The target is a MobA-like NTP transferase domain-containing protein from Alphaproteobacteria.

Target sequence: MIRVGLVLAAGQSWRFGSENKLLQLYNGLPLADHVADTFRAVPLDHRIVVVSDPQVAALFDGFDVVHLDDGTSEQSRSLRHGVRHAVHRGAERLLIGLADMPLVDAGTLTQILTGCTDTTASCARGVAGPMPPACFPTAMLSDLMTLKGDRGAGALLRDIPVAAQVLVPPDRLRDVDTPADLAGLDQPGSKT

Starting minibinder: SLEEEFEFFLKLREEYRELLEEKAKNMSDEEKAKQKDKLKLFEKVFVDLYFYFDDELAEEIGPDEEEVEELLKVAKDLLEEVRNAQ

Structure prediction before any mutation:
């Protein structure tokens, strides 16, 4: 079985001004380093990162780098480029993660990966319902090409059966969009 | 037009998946292995076709009508193979 990991790391950081949020430090490492290390710990045959910033790309040693021009920053566009690369690698399982979710651990990713069957996708389940990370089988890969906008795979995640959704503590599913989000990663169950 | 032909095959893509799903209920392990390779080729072909016909993505790689015609021919041949193997 060919298992491919895909990290989406080309997102714009408008709320960080001219700085790339993925290069901001958390526990002494750039935010994206946490995700790169986590994906290295999952049993995958190939690892892909979709990225627009060369400094972010440099954090992903051992990954196939899909480099996008800065004008193509929508998550769904990044995903479509990554999926094309994955099918050319012969992907039979495609495990998709976001570079701005640094607290997802390798155990969670491995549960999502093994929960994916030939006919059923799998994903994380947060407070608001199904969400990334997610894993898709061969038969669903071309469906990912129909996605639009900045929500990524959201519409397809809603069709995933509850039995294929991995319950994850909400603190591990935090994404970072603002400097306040980054500062909040040290405060479990933050009320603000 | 090639666009009309692609839209036609998008509708047939769901027929192909339904046929594969029905057949998989009764497949031996050997048959499943062969079907897996065909499914991978089918998904790769449609991923490439989506890339070609996506206005945003097509501007990056540029359309090649000969390449699109070959992809559509492969898609047609795959669908006919599944239909004829009933």
């Amino acid at each position: 079985m060919i298992r491919v990991g895909l990290v989406l790391a080309a997102g714009q950081s408008w709320r960080f001004g001219s700085e790339n949020k993925l290069l901001q430090l958390y526990n002494g490492l750039p935010l994206a380093d946490h995700v790169a290390d986590t994906f290295r710990a999952v049993p995958l045959d190939h690892r892909i990162v979709v990225v627009s910033d060369p400094q972010v790309a440099a954090l992903f040693d051992g990954f196939d780098v899909v480099h996008l021009d800065d004008g193509t920053s929508e998550q769904s566009r990044s995903l479509r480029h990554g999926v094309r690369h994955a099918v050319h690698r012969g992907a039979e399982r495609l495990l998709i993660g976001l570079a701005d979710m640094p607290l997802v651990d390798a155990g969670t990713l491995t549960q999502i990966l093994t929960g994916c069957t030939d006919t059923t996708a799998s994903c994380a389940r947060g407070v608001a319902g199904p969400m990334p990370p997610a894993c898709f089988p061969t038969a669903m890969l071309s469906d990912l090409m129909t996605l639009k906008g900045d929500r990524g795979a959201g519409a397809l995640l809603r069709d995933i059966p509850v039995a294929a959704q991995v319950l994850v503590p909400p603190d591990r599913l935090r994404d970072v969009d603002t400097p306040a989000d980054l500062a909040g990663l040290d405060q479990p169950g933050s009320k603000t | 037009s090639l666009e009309e032909e692609f839209e036609f095959f998008l509708k047939l893509r769901e027929e192909y998946r339904e046929l594969l799903e029905e057949k998989a209920k009764n497949m031996s392990d050997e048959e499943k292995a062969k079907q897996k390779d065909k499914l991978k080729l089918f998904e790769k072909v449609f991923v490439d076709l989506y890339f070609y016909f996506d206005d945003e993505l097509a501007e990056e790689i540029g359309p090649d009508e000969e390449e699109v015609e070959e992809l559509l021919k492969v898609a047609k041949d795959l669908l006919e193979e599944v239909r004829n193997a009933q």

All structures here were modeled, and every effect on binding is a prediction rather than a measurement.

Trial 1 made the binder substitutions E43P, Y50F, L57I and E60Q. Glu43 had hydrogen-bonded to target Ser142, Tyr50 had rested on target Ser142, Met145 and Thr146, and Leu57 and Glu60 had both touched target Arg77. This variant was predicted to bind more weakly than the starting design, which remained the baseline. Pro43 lost the hydrogen bonds and Gln60 the salt bridge to Arg77. Proline may also have strained the binder's second helix.

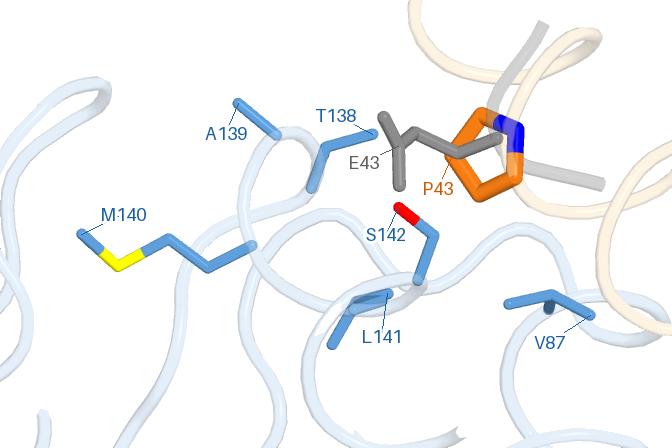
E43P near target Thr138, Leu141 and Ser142, with the old side chain gray, the new one orange and target residues blue. Each close-up shows one of several predicted models, with close polar atoms joined by dashes; a bond that most other predictions lack is treated as absent in the text.

Trial 2 combined E43R, at the same Ser142 contact, with E60D, where glutamate had bonded to target Arg77 and His81. The pair sharply reduced predicted binding. Asp60 kept both partners, whereas Arg43 left Ser142 for the backbone of Thr138. The long, positive arginine was therefore the likelier culprit.

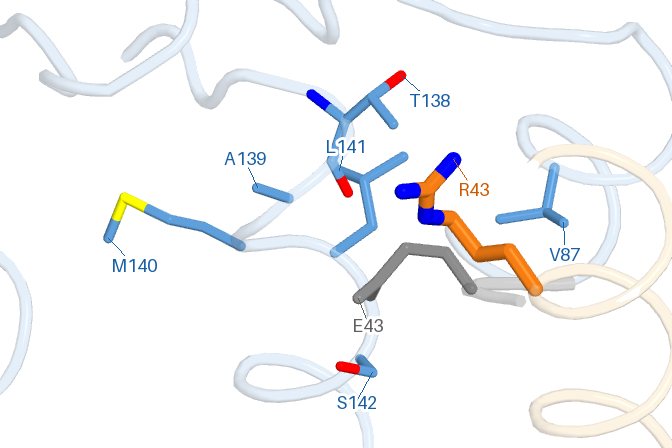
E43R beside target Thr138, Ala139 and Ser142.

Trial 3 paired E43V with K36R, replacing a lysine salt-bridged to target Glu92. Predicted affinity stayed about level, and the baseline was kept. Arg36 had no stable partner and Val43 only grazed the target, while binder Phe46 gained contact with Ser142. Glu43's hydrogen bonds thus appeared dispensable in this combination.

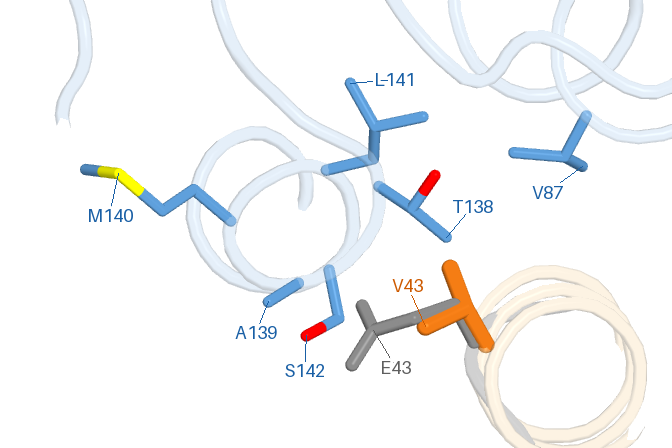
E43V near target Val87, Thr138, Leu141 and Ser142.

In trial 4, D54S and E60A replaced binder loop residues salt-bridged to target Arg80 and Arg77, respectively. They seemed to diminish affinity greatly in the model. Neither new residue held a contact, and the binder shifted on the target. The two acids had probably anchored the loop against this positive patch.

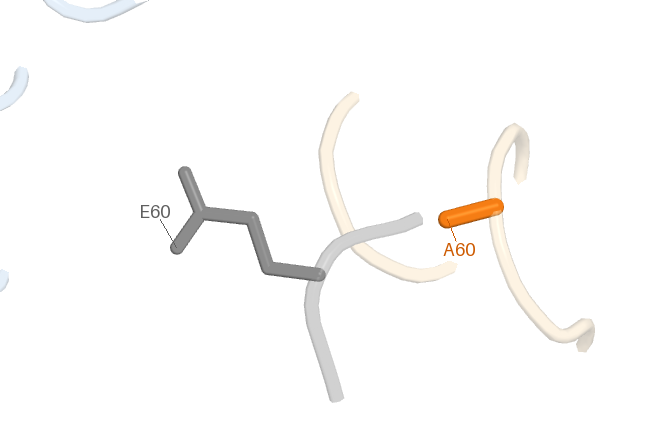
E60A, with the old binder laid onto the new pose and no target residue close enough to draw.

Trial 5 introduced R17K and D48E. Arg17 had bonded to target Ala139, Ser142 and Asp143, and Asp48 to target Arg84 and His88. Carrying both, the binder formed a stronger predicted interaction and became the baseline. Both salt bridges survived, although Lys17 let go of Ser142. Binder Glu43 gained a hydrogen bond to the backbone of target Leu141, and binder Ile61 one from its own backbone to Arg84. Changing length while preserving charge may have improved the fit.

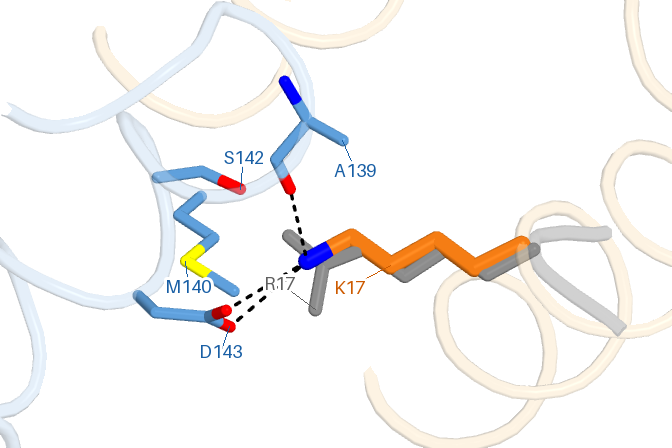
R17K beside target Ala139, Ser142 and Asp143.

Trial 6 tested E5Q and A24Y, at first-helix positions with no steady target contact. They improved predicted binding and were carried forward. Gln5 remained out of contact, but Tyr24 lay against target Thr119, and binder Lys32 reached target Asp118. The larger ring plausibly extended the interface, though it was not tested alone.

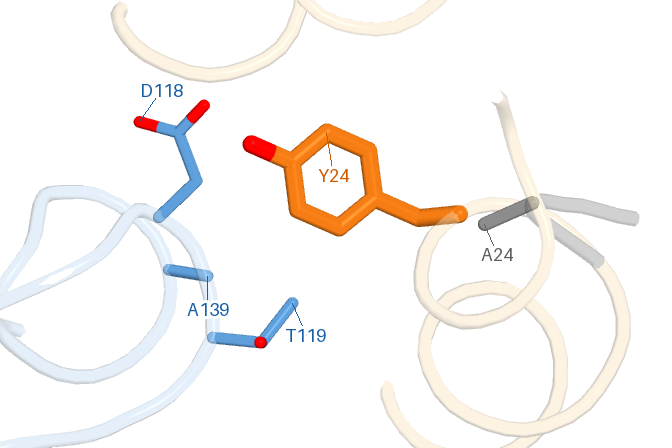
A24Y near target Asp118 and Thr119, with the old binder laid onto the new pose.

Trial 7 brought K36R, K44Y, Y50V and I61V. The old residues had touched, in order, target Glu92; Val87 and His88; Ser142, Met145 and Thr146; and Arg84. The result was a predicted loss of affinity. Three positions kept their partners, and Arg36 added a salt bridge to target Asp118, but Val50 reached only Met145. Reduced coverage there may have outweighed the new bridge.

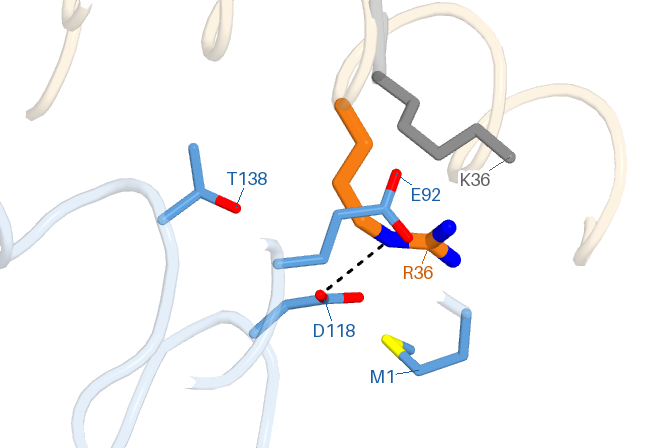
K36R among target Glu92, Asp118 and Thr138.

Trial 8 joined E48R to I61V. Glu48 had bonded to target Arg84 and His88, and Ile61's backbone to Arg84. The pair appeared to cut modeled affinity severely. Both positions lost their contacts. Since Val61 had kept its bond in trial 7, the likelier cause was placing a positive charge opposite Arg84.

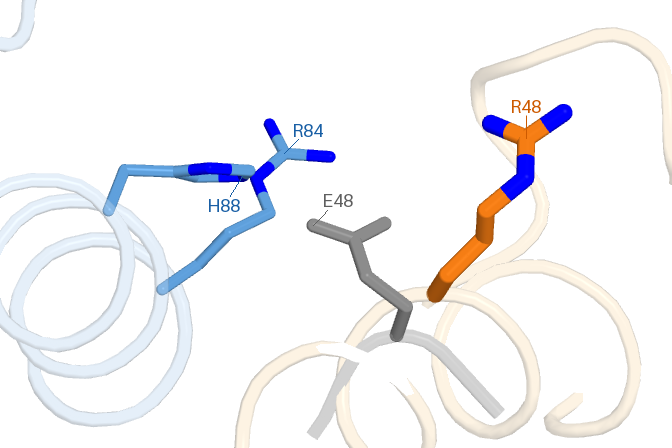
E48R facing target Arg84 and His88.

Trial 9 made F8Y, away from the interface, and K44I, where lysine had lain across target Val87 and His88. The variant's predicted interaction was weaker than the baseline's. Tyr8 touched nothing on the target and Ile44 kept only Val87, while binder Lys40 lost its hydrogen bond to target Gly90. These small shifts offered no clear explanation.

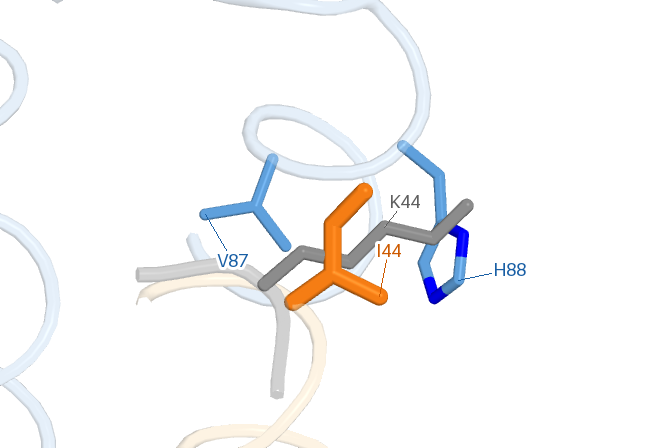
K44I beside target Val87 and His88.

Trial 10 combined K36V, Y50F, F51G and L57F. Lys36 had touched target Glu92, Tyr50 the surface around Met145, and Leu57 Arg80, while Phe51 had nestled among target Arg80, His81, Arg84 and Met145. Predicted binding fell steeply. Gly51 made no contact, and Phe57 took over all of Phe51's partners. A ring supplied from the loop apparently could not compensate, and glycine may have loosened the helix.

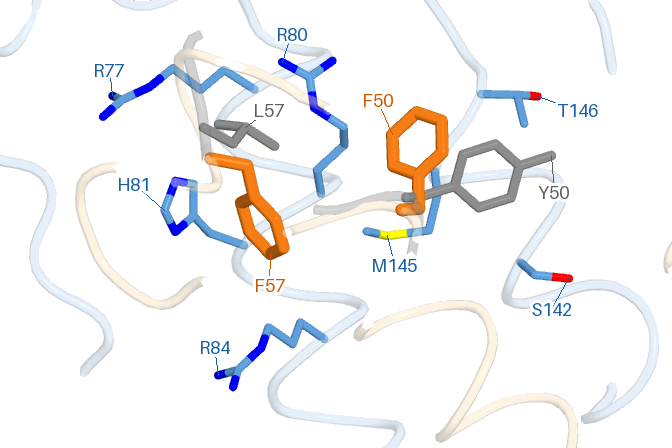
L57F and Y50F near target Arg80, His81, Arg84 and Met145.

Trial 11 introduced L19F, M27F, K44I and I61E. Leu19 and Met27 had no steady target contact, Lys44 had touched target Val87 and His88, and Ile61's backbone had bonded to Arg84. The variant gained predicted affinity and became the baseline. Neither phenylalanine engaged the target, Ile44 again touched only Val87, and Glu61 kept the backbone bond. Elsewhere, binder Arg13 and Leu20 settled against target Ser142 and Ala139. An extra acid near Arg84 may have helped, but no substitution could be credited alone, and K44I had also been in the unfavorable trial 9.

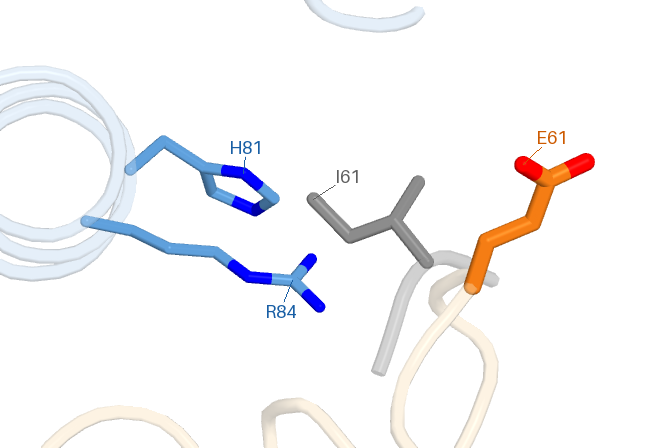
I61E near target His81 and Arg84.

Trial 12 tested K32R, where lysine had brushed target Asp118 and Thr119, with R83K, in the binder's third helix and clear of the target. Predicted affinity seemed intact, and the baseline stood. Arg32 lay more fully against both residues, suggesting that extra contact at this edge counted for little.

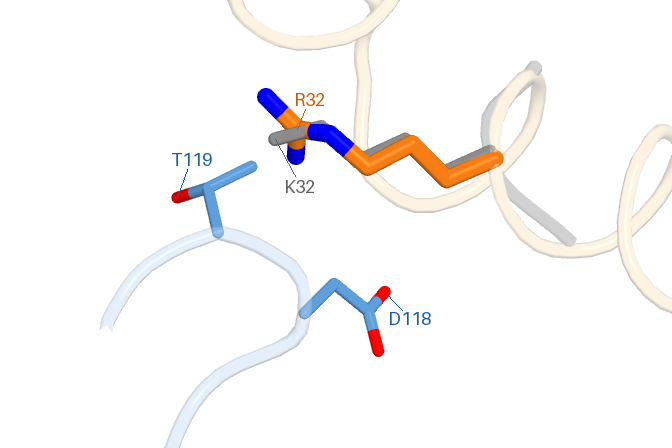
K32R beside target Asp118 and Thr119.

Trial 13 made Y24M, K25L, K36R and F51Y. Tyr24 had rested on target Thr119 and Lys25 had grazed it, Lys36 had salt-bridged to Glu92, and Phe51 had sat between Arg80 and Met145. So altered, the binder was predicted to hold the target less tightly. Leu25 replaced residue 24 against Thr119, and Arg36 lost the salt bridge. Tyr51 hydrogen-bonded to target His81 but left Arg80 and Met145, so its hydroxyl may have cost more packing than it repaid.

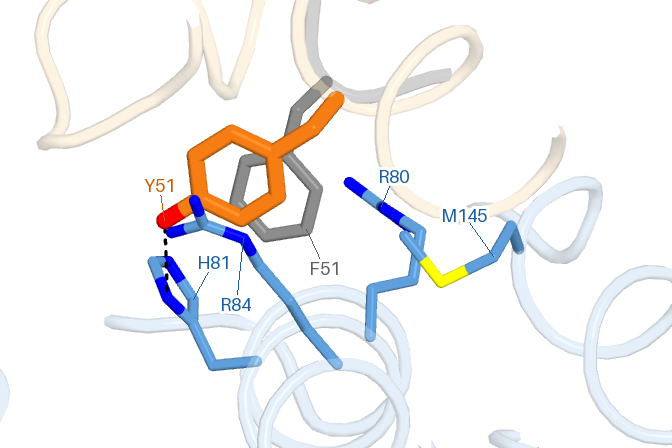
F51Y among target Arg80, His81, Arg84 and Met145.

Trial 14 combined K17F, E48K, E56Q and E60L. Lys17, Glu48 and Glu56 had formed salt bridges with target Asp143, Arg84 and Arg80, respectively, while Glu60 by then had no steady partner. Predicted binding dropped drastically. The binder could not be placed reliably, so no new contacts could be read. Removing so much complementary charge was the probable cause.

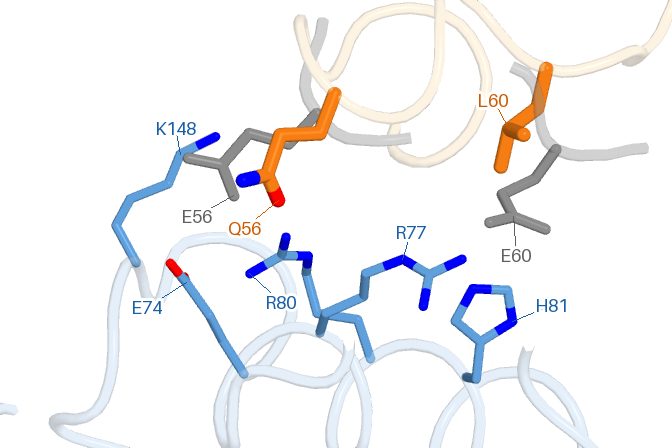
E56Q and E60L near target Arg77, Arg80 and His81, with the variant laid onto the earlier design's pose.

Trial 15 made E31Q and D77N, neutralizing two binder acids without stable target contacts. Predicted affinity was essentially unchanged, and neither was adopted. The amides found no partners either, suggesting that charge mattered mainly where it faced the target.

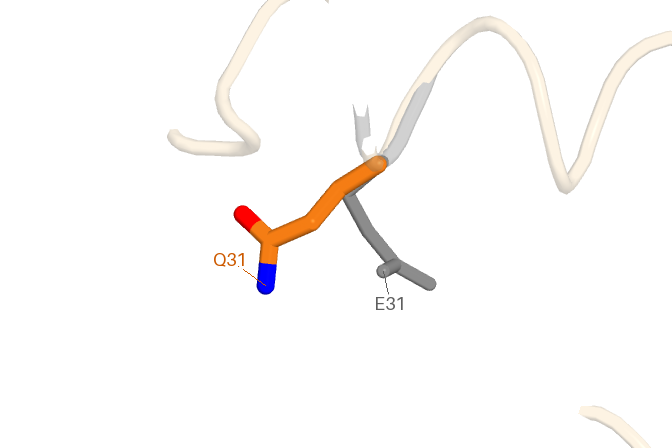
E31Q, with no target residue close enough to draw.

Trial 16 paired L39S with V47A. Leu39 had skimmed target Thr138 and Ala139, while Val47 had fitted among target Arg84, Val87, Ser142 and Met145. The pair appeared to lower computed affinity greatly. Ser39 still grazed Thr138, but Ala47 lost Val87 and Ser142, probably leaving the middle of the interface underfilled.

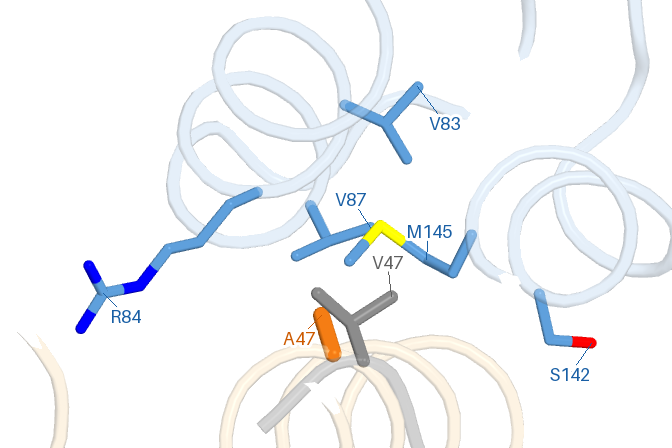
V47A among target Arg84, Val87, Ser142 and Met145.

The best design was therefore that of trial 11, carrying E5Q, R17K, L19F, A24Y, M27F, K44I, D48E and I61E. It had a confidently modeled interface and was predicted to bind far better than the start.

Final minibinder: SLEEQFEFFLKLREEYKEFLEEKYKNFSDEEKAKQKDKLKLFEIVFVELYFYFDDELAEEEGPDEEEVEELLKVAKDLLEEVRNAQ

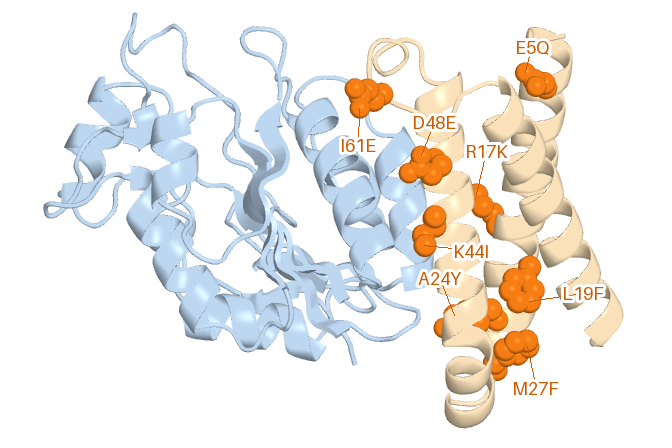
The whole final complex, with the target pale blue, the binder pale orange and side chains that differ from the start as orange spheres.

Although substitutions always came in groups, the predictions favored a nonpolar center on the binder's second helix: Val47 against target Val87 and Met145, Phe51 between Arg80 and Arg84, and Tyr50 over Met145 and Thr146. Around it they favored matched charges, with binder Glu48 facing Arg84, Asp54 and Glu56 facing Arg80, Arg13 and Lys17 facing Asp143, and Lys36 and Lys40 facing Glu92. Binder Glu43 suited the target's Leu141 and Ser142, though valine was tolerated, and Tyr24 offered added reach to Thr119. The predictions argued against shrinking binder positions 47, 50 or 51, placing proline or arginine at 43, making 48 positive, or stripping acids from the loop that faced the target's arginines.